# Substitutions in a Helical Minibinder Against a DUF4286 Protein

The surface covered by the binder consisted mainly of one helix of the target and the loop that follows it, with small nonpolar side chains set among charged ones. The target was a DUF4286 domain-containing protein from Xanthomonadales, and the binder was a 78-residue minibinder. All structures and binding effects described here were predicted by a model, and experiments might show otherwise.

Target sequence: MSAGVVYEVNLDLDAAIADDYRAWLGPHTREILALPGFLEARIHTQLDPPAEPGRVRLSVRYRLDRQESLDAYVRDHAPRMRADAVARFGDRFSATRRVLRED

Starting binder sequence: SPEEEFEEIEATEDPEERKRLLRAAIEEEKENLPAARRAYARMGRESGDPAEIRREFEDYKVSHKERVARFKRMLAAS

A model of the two together, with the target as the first chain:
Amino acid sequence: MSAGVVYEVNLDLDAAIADDYRAWLGPHTREILALPGFLEARIHTQLDPPAEPGRVRLSVRYRLDRQESLDAYVRDHAPRMRADAVARFGDRFSATRRVLRED
Amino acid sequence: SPEEEFEEIEATEDPEERKRLLRAAIEEEKENLPAARRAYARMGRESGDPAEIRREFEDYKVSHKERVARFKRMLAAS
Repeated sequence: MSAGVVYEVNLDLDAAIADDYRAWLGPHTREILALPGFLEARIHTQLDPPAEPGRVRLSVRYRLDRQESLDAYVRDHAPRMRADAVARFGDRFSATRRVLRED
Repeated sequence: SPEEEFEEIEATEDPEERKRLLRAAIEEEKENLPAARRAYARMGRESGDPAEIRREFEDYKVSHKERVARFKRMLAAS
């Protein structure tokens, strides 16, 4: 039985675009949730460690049914999703990610 | 999204507002290319597969040129 996974996207935003980024992020995460195997998305503002001055840090946690669903997302959709964000926000944000298994 | 922007501009009935939107879109695209170059360079430095990220930027440049050309055609037709 395959374990569920969490795809965690940690965002570092220029504070000047943070409101616009948040407004874009809602519809963006809903589009991702419609893809196969995505079960839930939650958006968080990072409180600790605090963001550096002039920055805002967010975390988006996607829960997926299994690793294979995340692999398909990374293969089939992630390049377009990256391009969408860059087209809108340029280099005023950056993202790192972790993949976690639900125990 | 780019397609949503094209559709919104095409639906704009006022010719002067339509032209204003098209000129703004073209200027925004001109500004977006250097920012995208920097963003993809950062992603490439942080990626386990930098060659894939370089290819993604090449695809972005193609799409960028296509969007600019489309806005310019729409402006010329306005």

Each design was made from, and compared with, the baseline: the best binder up to that point.

## 1. N32H

Asn32, on binder helix 2, hydrogen-bonded to the backbone of target Ala87. With N32H, predicted binding was essentially unchanged, and the baseline stood. Histidine only grazed Ala87, and binder Ala35 lost contact with target Gly90, suggesting that neither original contact was indispensable.

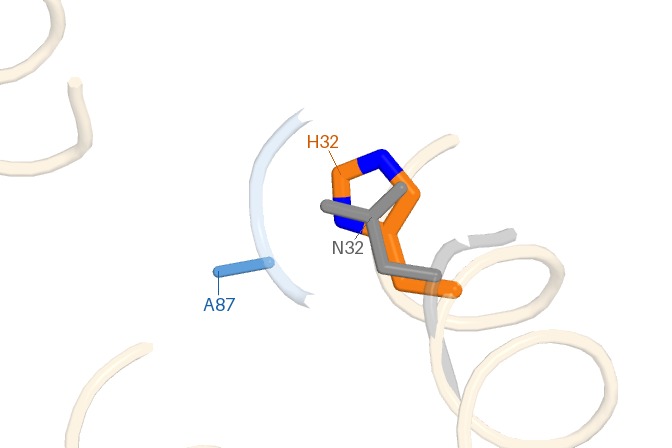
N32H beside target Ala87, with the old side chain in gray, the new one in orange and the target in blue. The close-ups each come from a single predicted structure, whose polar contacts are dashed; some don't hold up in repeat predictions, and the text doesn't count them.

## 2. A39N+R42H

Further along helix 2, Ala39 rested against target Val86 and Asp91, and Arg42 against target Ser94. The double substitution scored far below the baseline and was discarded. The binder could no longer be placed reliably on the target. Asparagine may have crowded a site suited to a methyl group, but the two effects could not be separated.

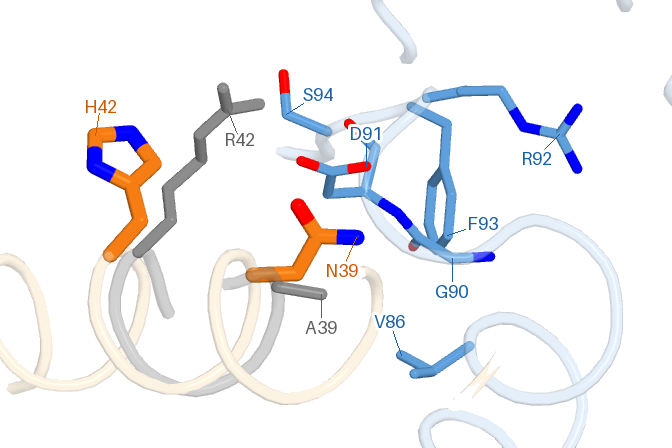
A39N+R42H laid onto the earlier pose, near target Val86, Asp91 and Ser94.

## 3. E4F

Glu4, on binder helix 1, had no consistent partner on the target. E4F improved predicted binding and entered the baseline. Phenylalanine made no steady contact either, so the contacts did not explain the gain.

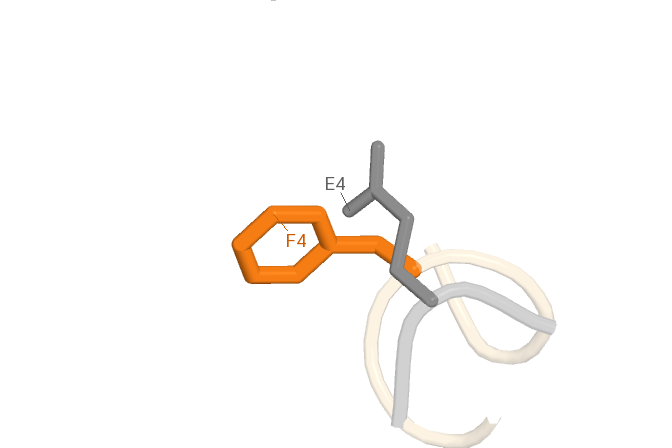
E4F, with no target residue close enough to be drawn.

## 4. A35T

The methyl group of binder Ala35, on helix 2, lay against Gly90 in the target loop. The modelled interaction got weaker with A35T, so alanine stayed.

Threonine brushed target Val86, Ala87 and Gly90 in a shifted pose. Binder Ser1, Phe4 and Glu5 gained contacts with target Glu31, Pro27 and Arg88, respectively. However, binder Asn32 lost its hydrogen bond to Ala87, and binder Arg38 lost its packing and salt bridge with target Asp91. The branched side chain probably kept helix 2 from sitting close to the loop.

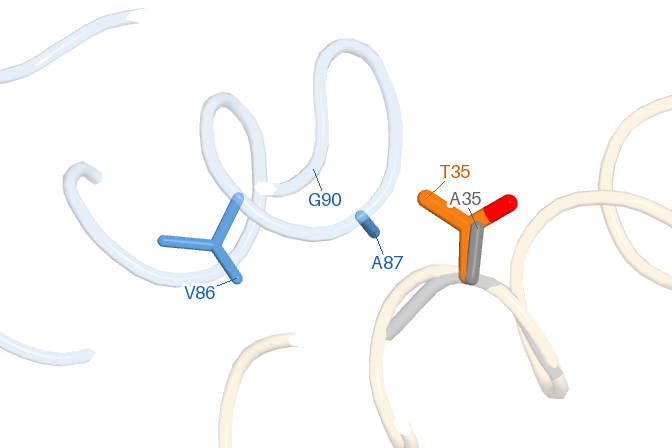
A35T near target Val86, Ala87 and Gly90, with the old binder laid onto the new pose.

## 5. Y60F

Tyr60, on binder helix 3, packed against target Val86 and Ala87. Y60F, which removed only the hydroxyl, scored above the baseline and was carried forward. Phenylalanine kept both contacts and also reached target Ala83. A nonpolar ring plausibly suited this patch of methyl groups, although that advantage could depend on the surrounding sequence.

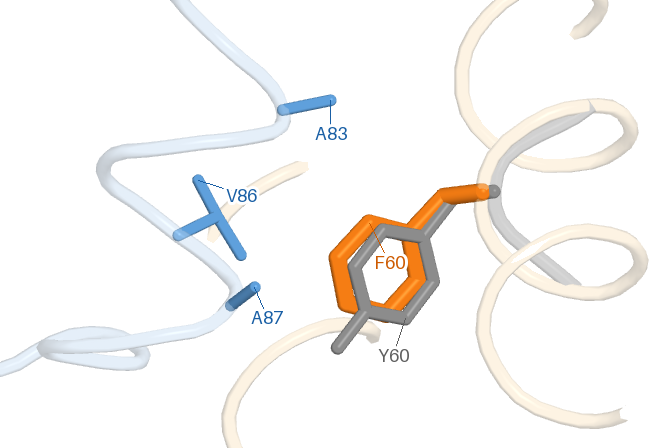
Y60F with target Ala83, Val86 and Ala87.

## 6. R42Q

Binder Arg42 lay against Ser94, on a target strand. Predicted binding was reduced by R42Q, which was not kept. The shorter, neutral glutamine found no regular partner, suggesting that arginine's reach or charge was useful in this baseline.

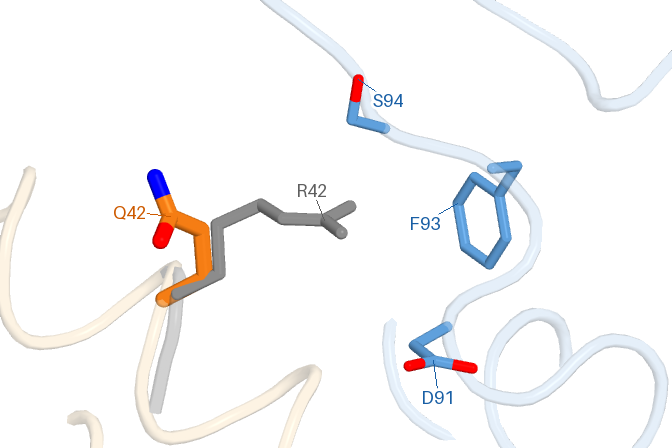
R42Q with target Asp91, Phe93 and Ser94.

## 7. N32V+E56W

Binder Asn32 hydrogen-bonded to the target backbone at Val86 and Ala87. Glu56, on binder helix 3, touched target Pro79 and formed a salt bridge with Arg82. Replacing both made the modelled interaction far weaker, and the baseline stood.

No dependable pose emerged. A valine side chain cannot form hydrogen bonds, and tryptophan is bulky and uncharged, so either or both could have been responsible.

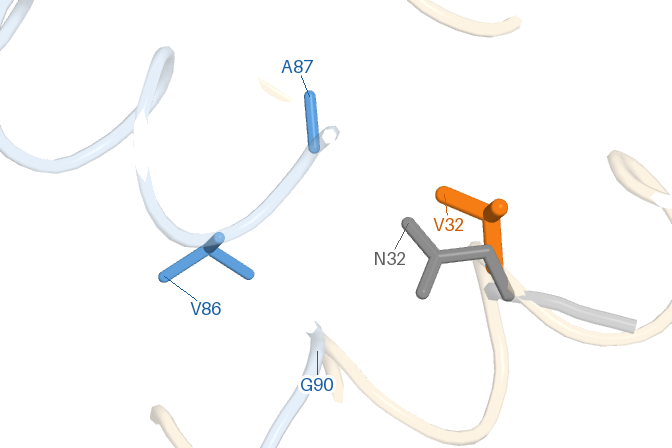
N32V laid onto the earlier pose, near target Val86, Ala87 and Gly90.

## 8. E28R+A35G

On binder helix 2, Glu28 had no lasting target contact, while Ala35 met target Gly90. Together the substitutions improved predicted binding, and both joined the baseline.

Gly35 lightly touched target Gly90 and Asp91. New hydrogen bonds linked the backbone of binder Ser1 to target Asp84, and binder Asn32 to the backbone of target Arg88. Arg28 also sat near Arg88, a normally unfavorable pairing of like charges. Glycine may have let the helix settle against the loop, but neither substitution was tested alone.

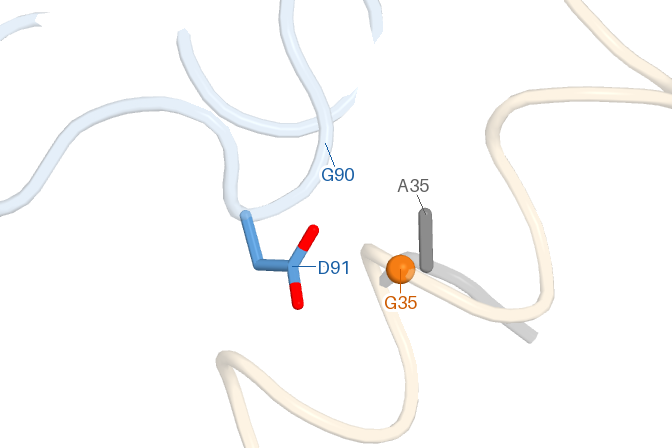
A35G with target Gly90 and Asp91.

## 9. E56Y

Binder Glu56 still lay against target Pro79 and paired with Arg82. E56Y scored far below the baseline and was dropped.

Tyrosine packed against target Pro79, Arg80 and Ala83, without the salt bridge. Binder Tyr40 gained packing and a hydrogen bond at Ala83, but the two hydrogen bonds acquired in design 8 disappeared, as did the close approach of binder Arg28 to target Arg88. The large ring probably disturbed the fit across the interface.

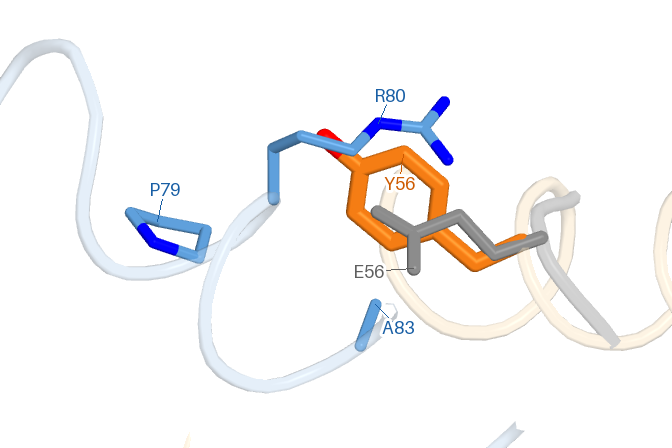
E56Y near target Pro79, Arg80 and Ala83, with the old binder laid onto the new pose.

## 10. R42T

By this stage, binder Arg42 only skimmed target Ser94. R42T left predicted binding about the same, and arginine was retained. Threonine, like glutamine in design 6, made no steady contact. The milder outcome may reflect how little contact arginine now had to lose.

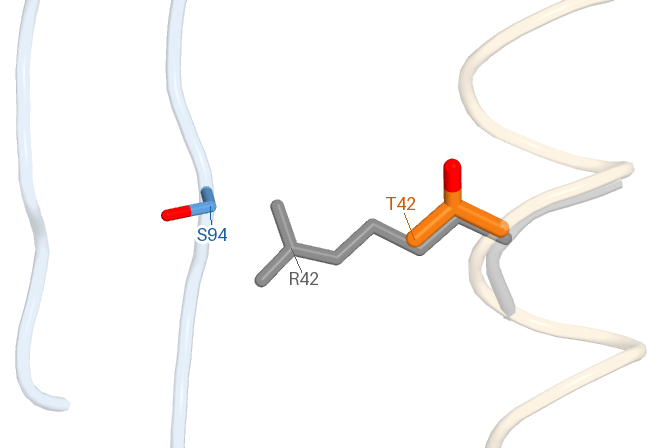
R42T beside target Ser94.

## 11. F4L+F60Y

Binder Phe4 now rested on target Pro27, and binder Phe60 on target Ala83, Val86 and Ala87. The design scored about level with the baseline, which kept both phenylalanines.

Leucine barely reached Pro27, whereas tyrosine held all three contacts. Unless the substitutions offset each other, the earlier preference for phenylalanine at position 60 had apparently faded in this setting.

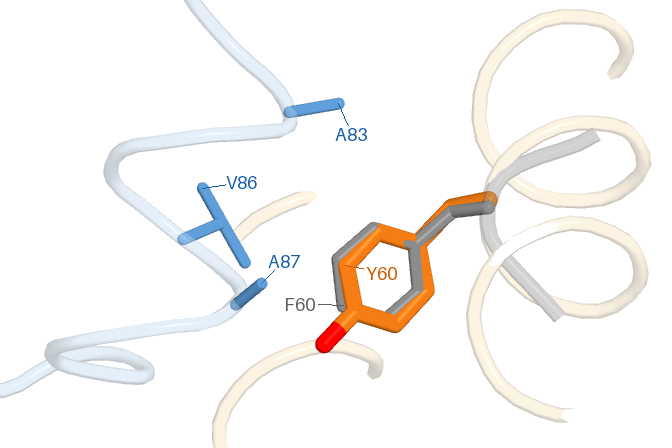
F60Y with target Ala83, Val86 and Ala87.

## 12. E56Q

E56Q neutralized the binder glutamate that touched target Pro79 and paired with Arg82. The modelled interaction was about as strong as before, and the baseline stayed. Glutamine preserved the packing and replaced the salt bridge with a hydrogen bond to Arg82. Set beside E56Y, this suggested that shape and polar contact mattered more than charge.

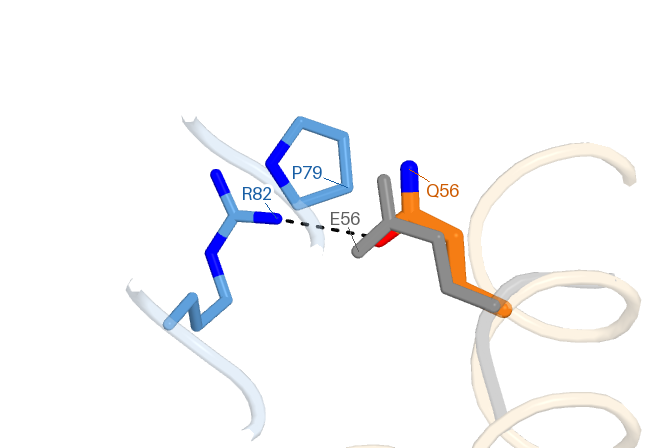
E56Q with target Pro79 and Arg82.

## 13. S1F

At the binder's amino terminus, the backbone of Ser1 hydrogen-bonded to target Glu31 and Asp84. S1F reduced predicted binding and was set aside. Only the bond to Asp84 survived, perhaps because the bulky ring prevented the terminus from reaching both carboxylates.

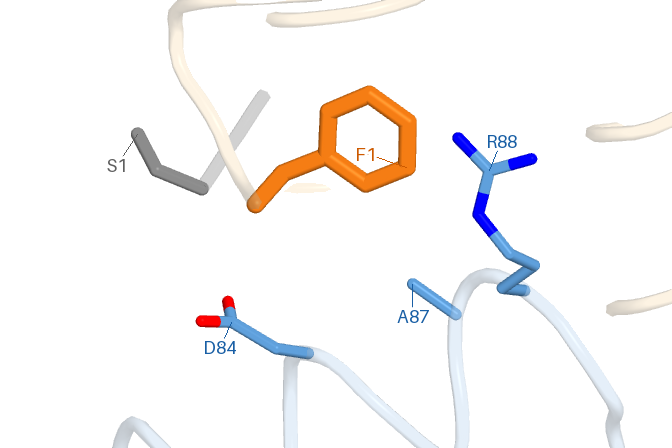
S1F near target Asp84, Ala87 and Arg88, with the old binder laid onto the new pose.

## 14. S1D

S1D replaced the same serine, whose backbone linked target Glu31 and Asp84. This design scored below the baseline, so serine remained. Aspartate lost both hydrogen bonds and placed a negative charge near Glu31, making repulsion a likely cause. Binder Arg28 also no longer lay close to target Arg88.

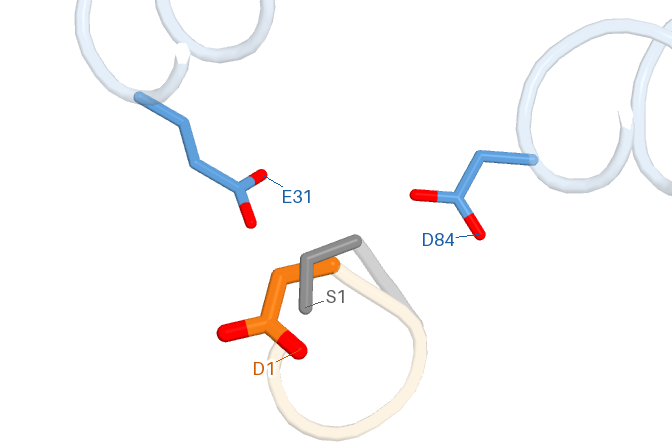
S1D with target Glu31 and Asp84.

## 15. A36V+E56Q

Ala36, on binder helix 2, made glancing contact with target Val86, Gly90 and Asp91, while binder Glu56 engaged target Pro79 and Arg82. Predicted binding was greatly reduced, and neither substitution was kept.

Valine pressed against Val86, and glutamine behaved as in design 12. Because E56Q alone had made little difference to this baseline, A36V was the likely cause. Its branched side chain may have held helix 2 away from the target.

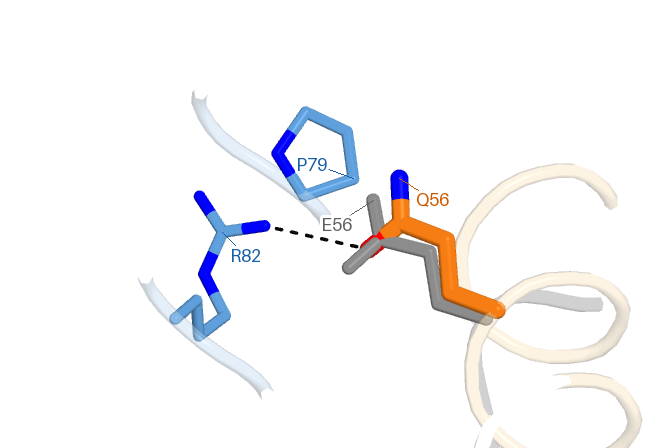
E56Q beside target Pro79 and Arg82.

## 16. M43W

Met43, on binder helix 2, lay against target Arg82. With M43W, predicted binding was effectively unchanged, and methionine stayed. Tryptophan covered both Arg82 and target Val86, but binder Ala39 lost contact with target Asp91, so the gain and loss may have cancelled.

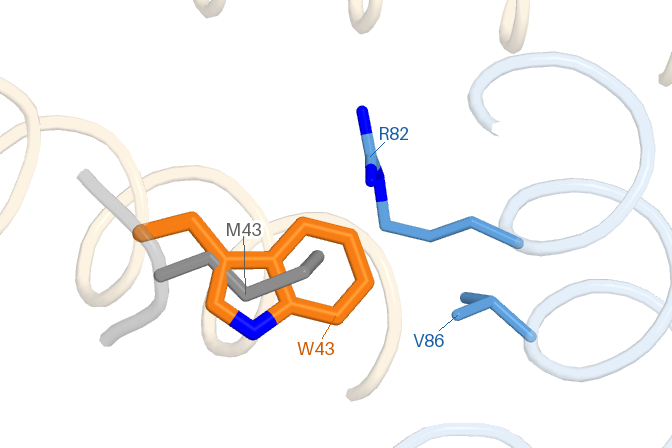
M43W with target Arg82 and Val86.

## What the Target Wants from a Binder

Design 8 was the best overall. It carried E4F+E28R+A35G+Y60F, scored far above the starting binder and had a confidently predicted interface.

Final binder sequence: SPEFEFEEIEATEDPEERKRLLRAAIEREKENLPGARRAYARMGRESGDPAEIRREFEDFKVSHKERVARFKRMLAAS

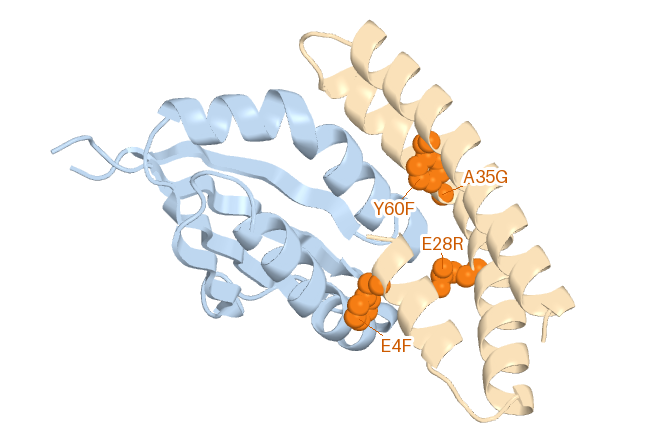
The final complex, with the target in pale blue, the binder in pale orange and the side chains changed by E4F+E28R+A35G+Y60F as orange spheres.

The predictions favored small side chains where binder helix 2 passed target Val86, Gly90 and Asp91: glycine or alanine at 35, and alanine at 36 and, less certainly, 39. Around them, binder Asn32 hydrogen-bonded to the target backbone and Arg92, while binder Arg38 and Glu5 formed salt bridges with target Asp91 and Arg88.

Packing came from an aromatic ring at binder position 60 over target Ala83, Val86 and Ala87, supported by binder Tyr40 on Val86, Met43 on Arg82 and Phe4 on Pro27. The predictions also favored glutamate or glutamine at 56, facing target Arg82, and serine at position 1, beside target Glu31 and Asp84. They disfavored branched side chains at 35 and probably 36, a large ring at 56, and bulk or negative charge at the amino terminus.